# Fitting a helical minibinder to a DUF86 protein

A proline in a loop of the target, a DUF86 domain-containing protein, marks one end of a largely helical site where hydrophobic side chains lie among charged ones. The starting design, an 87-residue minibinder, met this surface with its first and third helices. All structures and outcomes described here were predicted by computation, and none was measured.

Target: MDTTESILTSVKKLLGIDESYTHFDADLIMHINSVFSILGQMGVGPKKGFAISGADEKWSDFLEDDPGRLALVKSYMHLKVRLLFDLPTASSAVDAMNRQISEFEWRLFVAADNAAREGESQNG

Starting binder: DRDKEMLQEMVDFQRENFKEAVEEYFEETDDEDDREELEEAFEELEEFAEDVSDPENFDEEALEILDEFEAAFDRLVRAMFRILRRR

A model of the two together, with the target as the first chain:
């Protein structure tokens, strides 16, 4: 019974924004797309790049391979968008979020590098 | 306060998000050793996530608990990627 989760809707849930409240959608889409651009530079996602324009795009449209990488992508997106949208005031909270961001970037980079090497080995 | 709520939301989201991934790996792998490692790593993660979610723990001790949570999280992610490579 699980439906494919919309990227925009899932980010709004994480920020505590009701799905029907569209006031922030344009700003959120801009932030989300900036993170997809970073993910593309890291080798995560489609080689042509990825962007959303509304609530119709789903996580499976971005990354099809495995739930572990998708979980990392969702966590990374949440942290980056939250820091852009609603920055904590305490330095300890910001430090904790930045440490998690760095960990996720490292893990995403390693996963993308491993996937590229597997493709080269199979071809060559 | 608000910063504590944000950190608790972060931990809760990471726990729920990776619970879904763990459940999918668990259903897709046939190796019982891999299943046991996933369960153990995720149970460890849940234990520390409950500690972080307790409002009374959220002062100087919270940073130490977050360090332990991050270590448990790293163990979980390494187990998941090892399973992925075996596919």
């Amino acid at each position: 019974m699980d439906t494919t989760e919309s990227i925009l809707t899932s980010v709004k849930k994480l920020l505590g924004i009701d799905e029907s409240y569209t006031h922030f959608d344009a700003d959120l889409i801009m932030h989300i797309n900036s993170v997809f651009s970073i993910l593309g530079q890291m080798g995560v996602g489609p080689k042509k790049g990825f962007a959303i324009s509304g609530a119709d795009e789903k996580w499976s449209d971005f990354l099809e391979d495995d739930p572990g990488r998708l979980a990392l992508v969702k966590s990374y997106m949440h942290l980056k968008v939250r820091l852009l949208f609603d920055l904590p005031t305490a330095s300890s909270a910001v430090d904790a979020m930045n440490r998690q961001i760095s960990e996720f970037e490292w893990r995403l980079f390693v996963a993308a590098d491993n996937a590229a090497r597997e493709g080269e080995s199979q071809n060559g | 306060d608000r910063d504590k709520e944000m950190l608790q939301e972060m931990v809760d989201f990471q726990r729920e998000n990776f619970k879904e991934a763990v459940e999918e790996y668990f259903e897709e792998t046939d190796d019982e050793d891999d299943r046991e490692e996933l369960e153990e790593a995720f149970e460890e993660l849940e234990e520390f996530a409950e500690d972080v979610s307790d409002p009374e723990n959220f002062d100087e001790e919270a940073l130490e608990i977050l360090d332990e949570f991050e270590a448990a999280f790293d163990r979980l992610v390494r187990a998941m990627f090892r399973i992925l490579r075996r596919r």

Each round edited the binder and compared the result with the template, the best design up to that point.

## Round 1: E24I

E24I, in helix 1, was predicted to be helpful and entered the template. Both glutamate and isoleucine packed against target P67, but a nonpolar side chain probably suits the proline ring better than a charged one. Binder R87 also gained a hydrogen bond to the backbone of target D65.

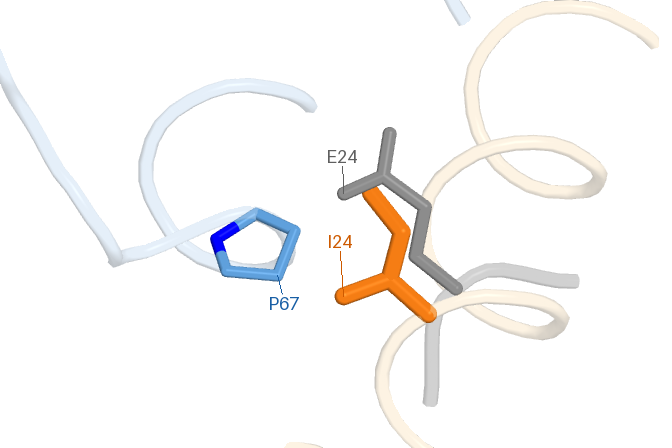
Binder edit E24I beside target P67, with the old side chain gray, the new one orange and target residues blue. Dashes in these pictures mark polar contacts in a single prediction; the text goes by what most predictions agree on, which may be fewer bonds.

## Round 2: A21Q and V77L

With A21Q and V77L, the design fell far behind in the prediction and could not be placed reliably. The alanine had rested on target P67, and the valine, in helix 3, on target L72 and R107. Both replacements were larger, so crowding at either spot is plausible.

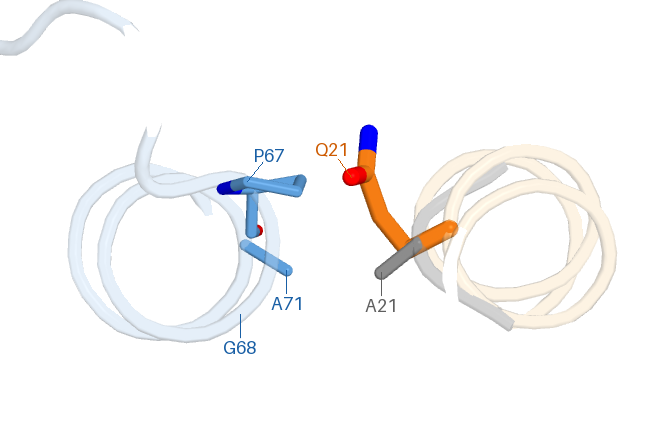
A21Q with target P67, G68 and A71.

## Round 3: Q14V

Q14V made a poorer predicted binder. Valine touched target F104 as glutamine had, so the local contacts explain little. Elsewhere, binder D3 stopped packing on target T89 and binder N17 lost its hydrogen bond to the backbone of target A71, suggesting that helix 1 had shifted slightly.

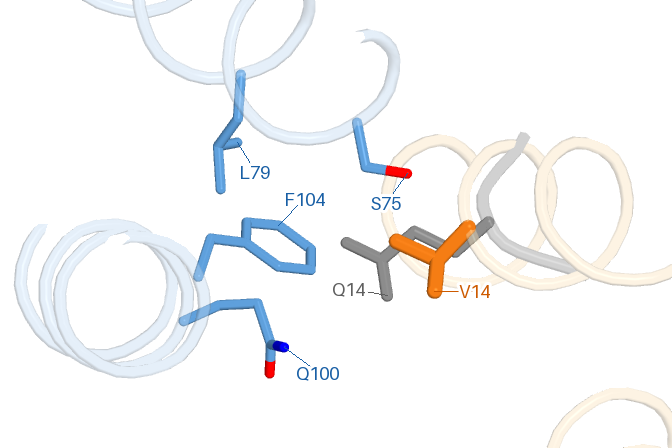
Q14V among target S75, L79, Q100 and F104.

## Round 4: D3L and E20D

D3L with E20D brought a large predicted loss and an uncertain pose. Binder D3 had nestled against the target's P88 loop, hydrogen-bonding to T89 and to the backbone of T89 and A90, which a leucine side chain cannot do. Shortening binder E20 may also have broken its hydrogen bond to the backbone of target M1.

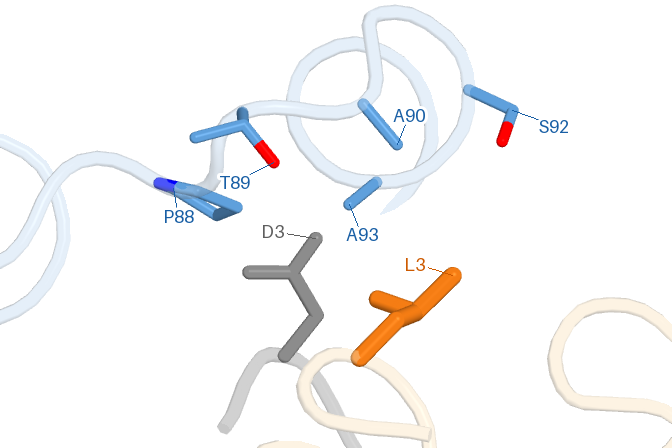
D3L beside target P88, T89, A90, S92 and A93.

## Round 5: D3N and M10K

The pair D3N and M10K was predicted to be very harmful, leaving no trustworthy pose. Asparagine kept the aspartate's shape but lacked the charge that favors bonding to backbone amides. Lysine put a charge where methionine had lain against target L79, M97 and Q100, a mostly greasy patch. Either could have been responsible.

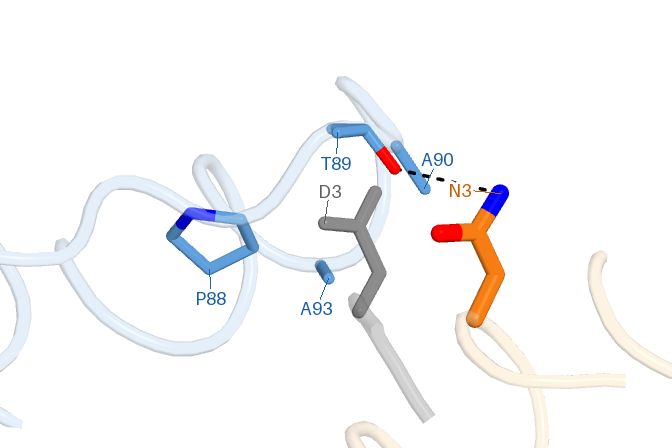
D3N with target P88, T89, A90 and A93.

## Round 6: F18G and Y25F

F18G and Y25F gave a much poorer predicted binder whose placement was unresolved. Glycine removed the ring covering target A71 and L72, and tends to loosen helices. Binder Y25 had packed on target P67 and G68 and hydrogen-bonded to target D66 and the G68 backbone; phenylalanine lacks the hydroxyl for such bonding.

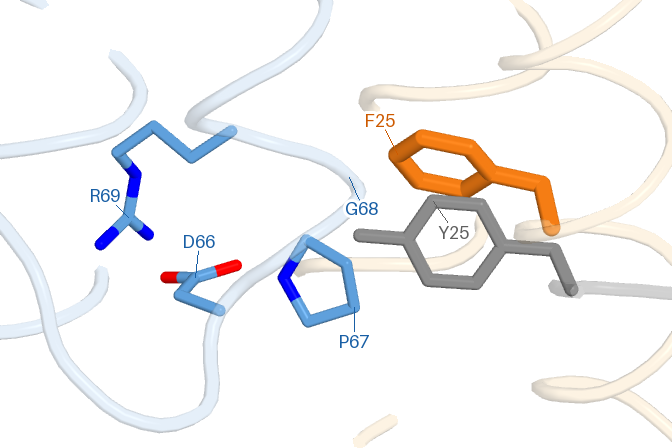
Y25F near target D66, P67, G68 and R69.

## Round 7: E20L and D74N

Combining E20L and D74N produced a steep predicted loss, with no dependable pose. Both edits removed an acid: binder E20 had hydrogen-bonded to the backbone of target M1, and binder D74 had formed a salt bridge with target R107. Their separate costs are unknown.

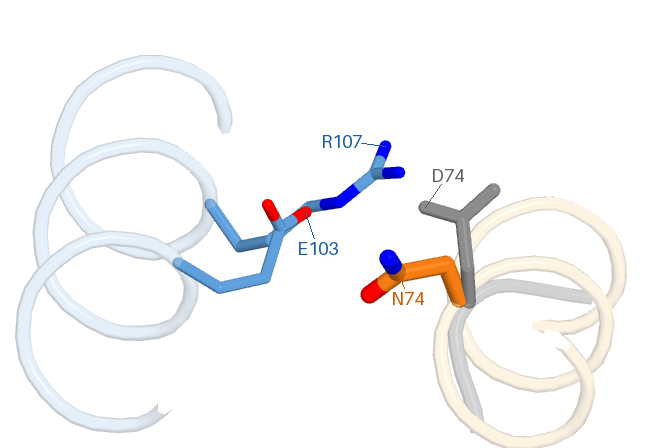
D74N with target E103 and R107.

## Round 8: D3L and E9R

D3L, now with E9R, came out far behind in the prediction, and the binder found no clear position. Besides giving up the loop hydrogen bonds, the design placed arginine where glutamate had paired with target R82, probably turning attraction into repulsion.

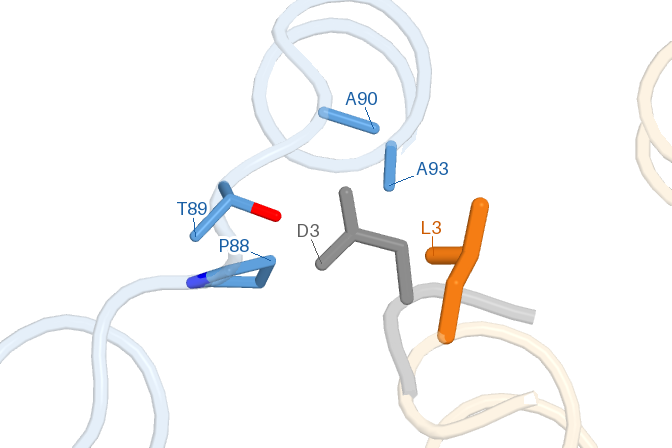
D3L against target P88, T89, A90 and A93.

## Round 9: F13N, Y25F and E70W

F13N, Y25F and E70W together were predicted to be severely harmful, and the pose became unreliable. Binder F13 had spread across target L14, K74, S75 and H78, too broad a surface for asparagine. Binder Y25 lost its hydroxyl, while bulky tryptophan replaced a glutamate bonded to target R99 and Q100. The blame cannot be divided.

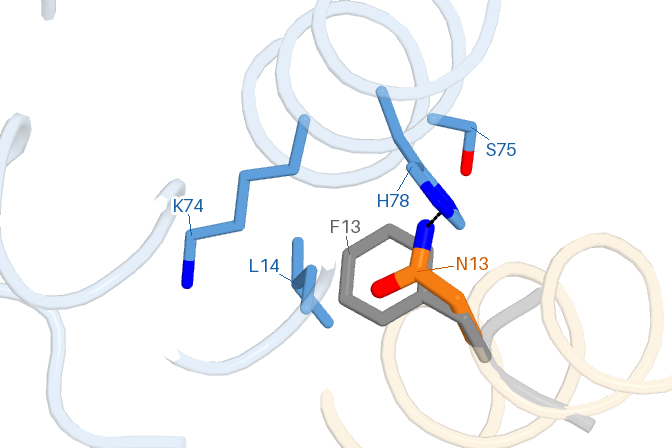
F13N among target L14, K74, S75 and H78.

## Round 10: D3V and E70K

A large predicted loss followed D3V and E70K, again without a credible pose. Valine could not reproduce the aspartate's hydrogen bonds to the target loop, and lysine brought positive charge toward target R99. Every replacement of binder D3 had fared badly, though always alongside another edit.

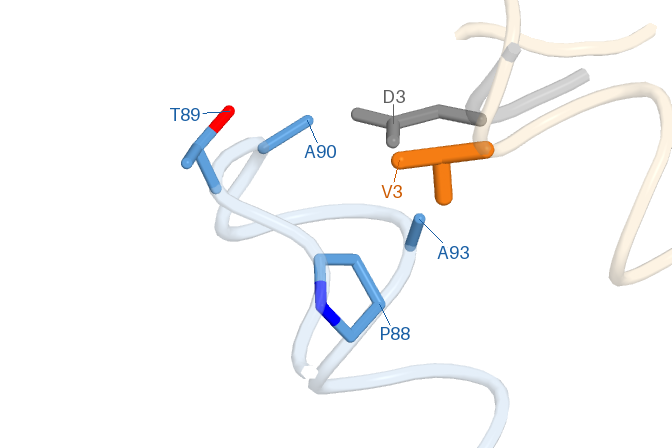
D3V beside target P88, T89, A90 and A93.

## Round 11: Y25F and F69H

The design carrying Y25F and F69H was a poorer predicted binder, with a doubtful pose. Binder F69 had only grazed target Q100, which makes the lost tyrosine hydroxyl the more obvious suspect, although histidine might have disturbed the binder's own packing.

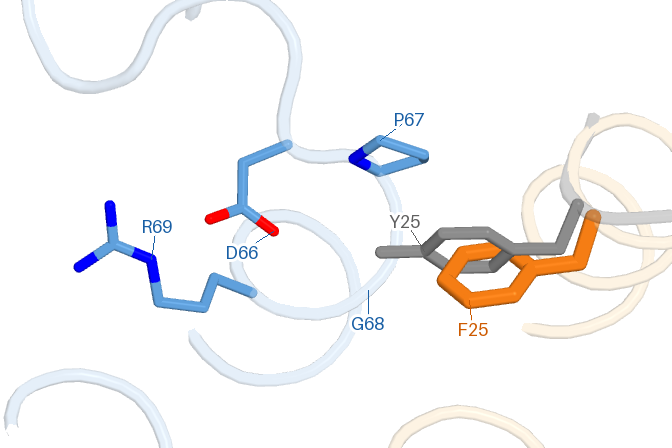
Y25F with target D66, P67, G68 and R69.

## Round 12: L7F, E20Y and Y25W

L7F, E20Y and Y25W left the design far behind in the prediction, with no secure placement. Each added bulk: at position 7 against target A93 and M97, at 20 against target M1, and at 25 against target P67 and G68. Crowding and lost hydrogen bonds are both possible causes.

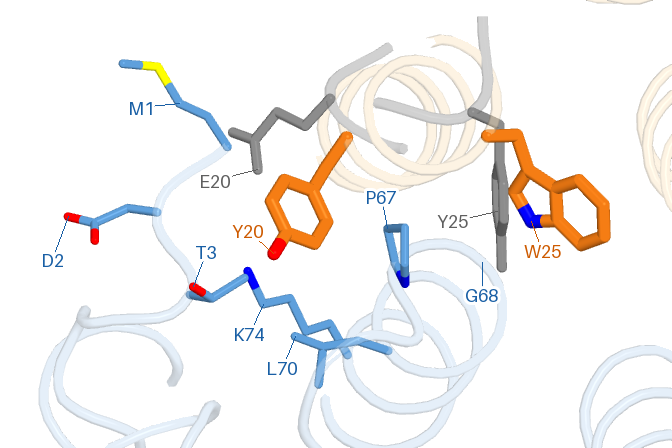
Y25W and E20Y, laid onto the earlier design's pose, near target M1, P67, G68 and K74.

## Round 13: L66F and L84F

L66F and L84F, both in helix 3, yielded a predicted gain and were carried forward. Leucine 66 had only brushed target A96 and R99, whereas phenylalanine settled onto A96, apparently filling spare room. Binder position 84 kept its contact with target D66. Binder R87 gained a salt bridge to target D65, while binder R2 lost its bridge to target D86.

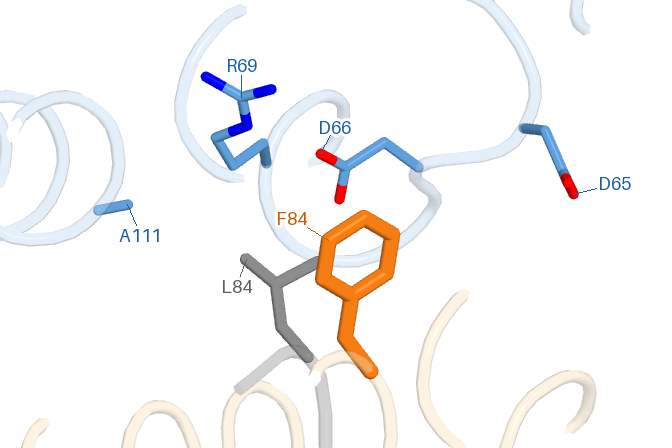
L84F near target D65, D66, R69 and A111.

## Round 14: M6I and F81D

M6I with F81D came out ahead in the prediction and became the template. Isoleucine kept methionine's packing on target R82 and P88, though not D86. Aspartate gave up the ring's contacts with target R69, L72 and A111 and made no lasting ones of its own. Binder R2 regained target D86 and binder F66 reached target R99, but binder L7, N17 and Y25 each shed contact. The contacts do not readily explain the gain.

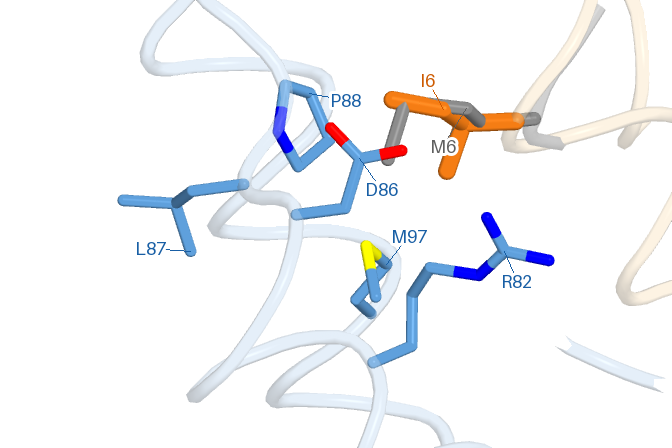
M6I among target R82, D86, L87, P88 and M97.

## Round 15: M10I and F13Y

M10I and F13Y made a better predicted binder, and both were kept. Isoleucine held on to target L79 and M97, left Q100 and reached H78 and R82, perhaps fitting this patch more snugly. Tyrosine preserved the ring's packing on target L14, K74 and H78. Meanwhile, binder E70 switched its salt bridge from target R99 to R107 and hydrogen-bonded to target Q100.

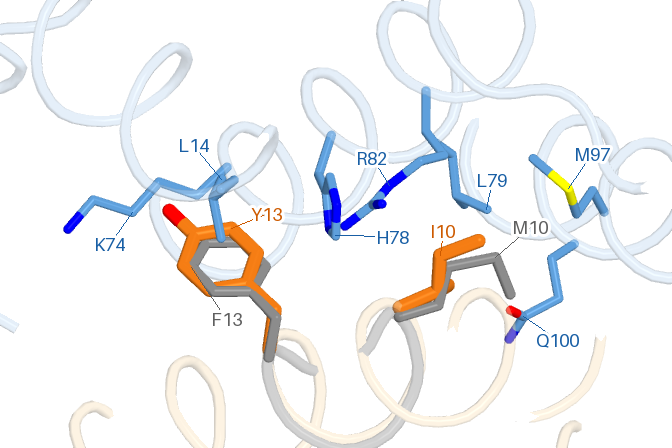
M10I and F13Y with target L14, K74, H78, L79, R82, M97 and Q100.

## Round 16: Y25L and V77A

Y25L plus V77A was predicted to be harmful. Leucine still packed on target P67, as tyrosine had in this template, and alanine lay against target R107, which valine had barely reached. Binder E70, however, swung back to target R99 and lost its bonds to target Q100 and R107. That rearrangement may have mattered more than the edited contacts.

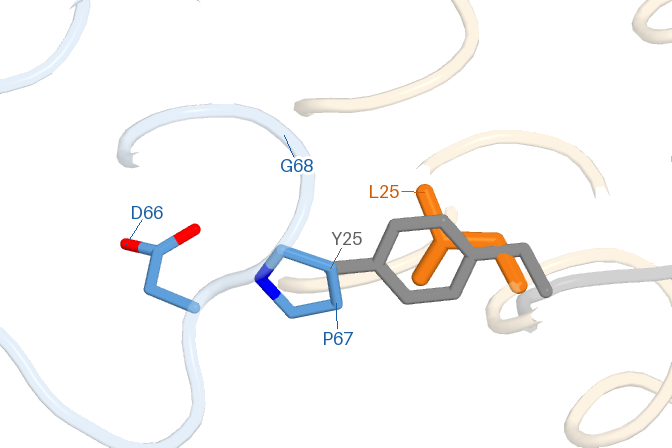
Y25L beside target D66, P67 and G68.

## Round 17: R15Y, E70S and F73I

R15Y, E70S and F73I gave a predicted gain and joined the template. Position 15 had no persistent target contact before or after. Serine kept the hydrogen bond to target Q100 while giving up the bridge to target R107; it also removed a negative charge beside target E103, a possible benefit. Isoleucine stayed on target F104 but left R107, where binder V77 now packed. Binder Y25 recovered its bond to target D66. No single edit can take the credit.

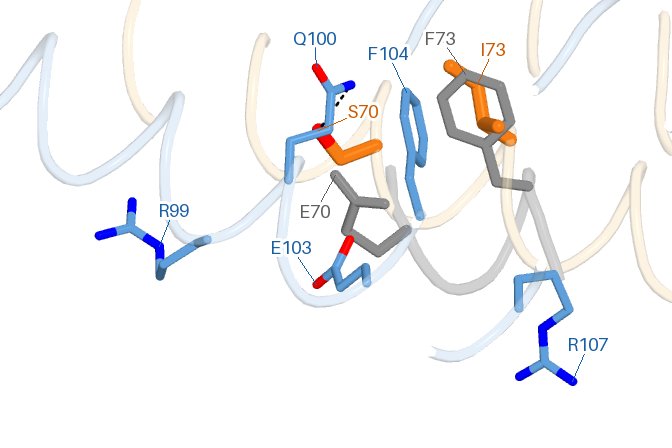
E70S and F73I with target R99, Q100, E103, F104 and R107.

## Round 18: A21P, I24M and R78Q

A21P, I24M and R78Q were predicted to be harmless overall but no improvement, so the template stood. Proline and methionine both stayed on target P67, though methionine lost isoleucine's contact with target M1. Glutamine still packed on target R107 without the like-charge pairing, while binder D74 came close to target E103, another acid. Small gains and costs may have cancelled.

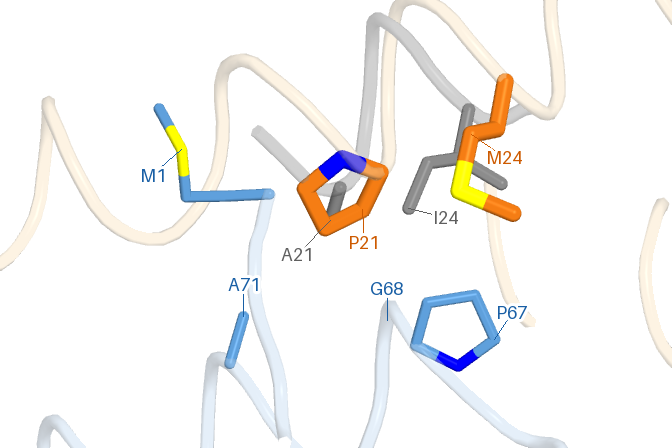
A21P and I24M near target M1, P67, G68 and A71.

## What this target wants

The best design came from round 17. It was a far better predicted binder than the start, with a confidently modelled interface, and carried M6I, M10I, F13Y, R15Y, E24I, L66F, E70S, F73I, F81D and L84F.

Final binder: DRDKEILQEIVDYQYENFKEAVEIYFEETDDEDDREELEEAFEELEEFAEDVSDPENFDEEALEIFDEFSAAIDRLVRAMDRIFRRR

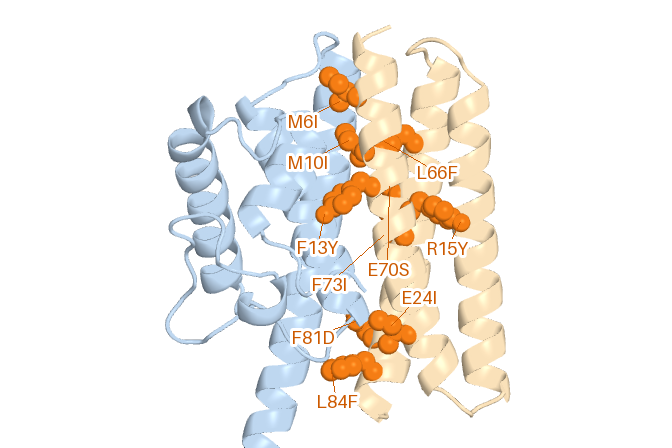
The final complex, with the target pale blue, the binder pale orange and side chains that differ from the start as orange spheres.

Most edits came in groups, so preferences at single positions are largely inferred. Along binder helix 1, the predictions favor aspartate at 3 for the target's T89 and A90 backbone, and an acid at 9 for target R82. They favor isoleucine at 6 and 10 against target P88, L79 and M97, aromatic rings at 13 and 18 over target H78 and L72, and glutamine at 14 near target Q100 and F104. Around target P67, they favor a compact residue at 21, a hydrophobic one at 24 and tyrosine at 25, able to bond to target D66.

Along binder helix 3, the predictions favor phenylalanine at 66 and 84 against target A96 and D66, serine at 70 for target Q100, isoleucine at 73 on target F104, and an acid at 74 for target R107. Position 81 did not need its ring.

They argue against positive charge at binder positions 9, 10 and 70, extra bulk at 7, 25, 70 and 77, and replacing binder D3, E20 or Y25 or the rings at 13 and 18 with side chains that cannot keep the same contacts.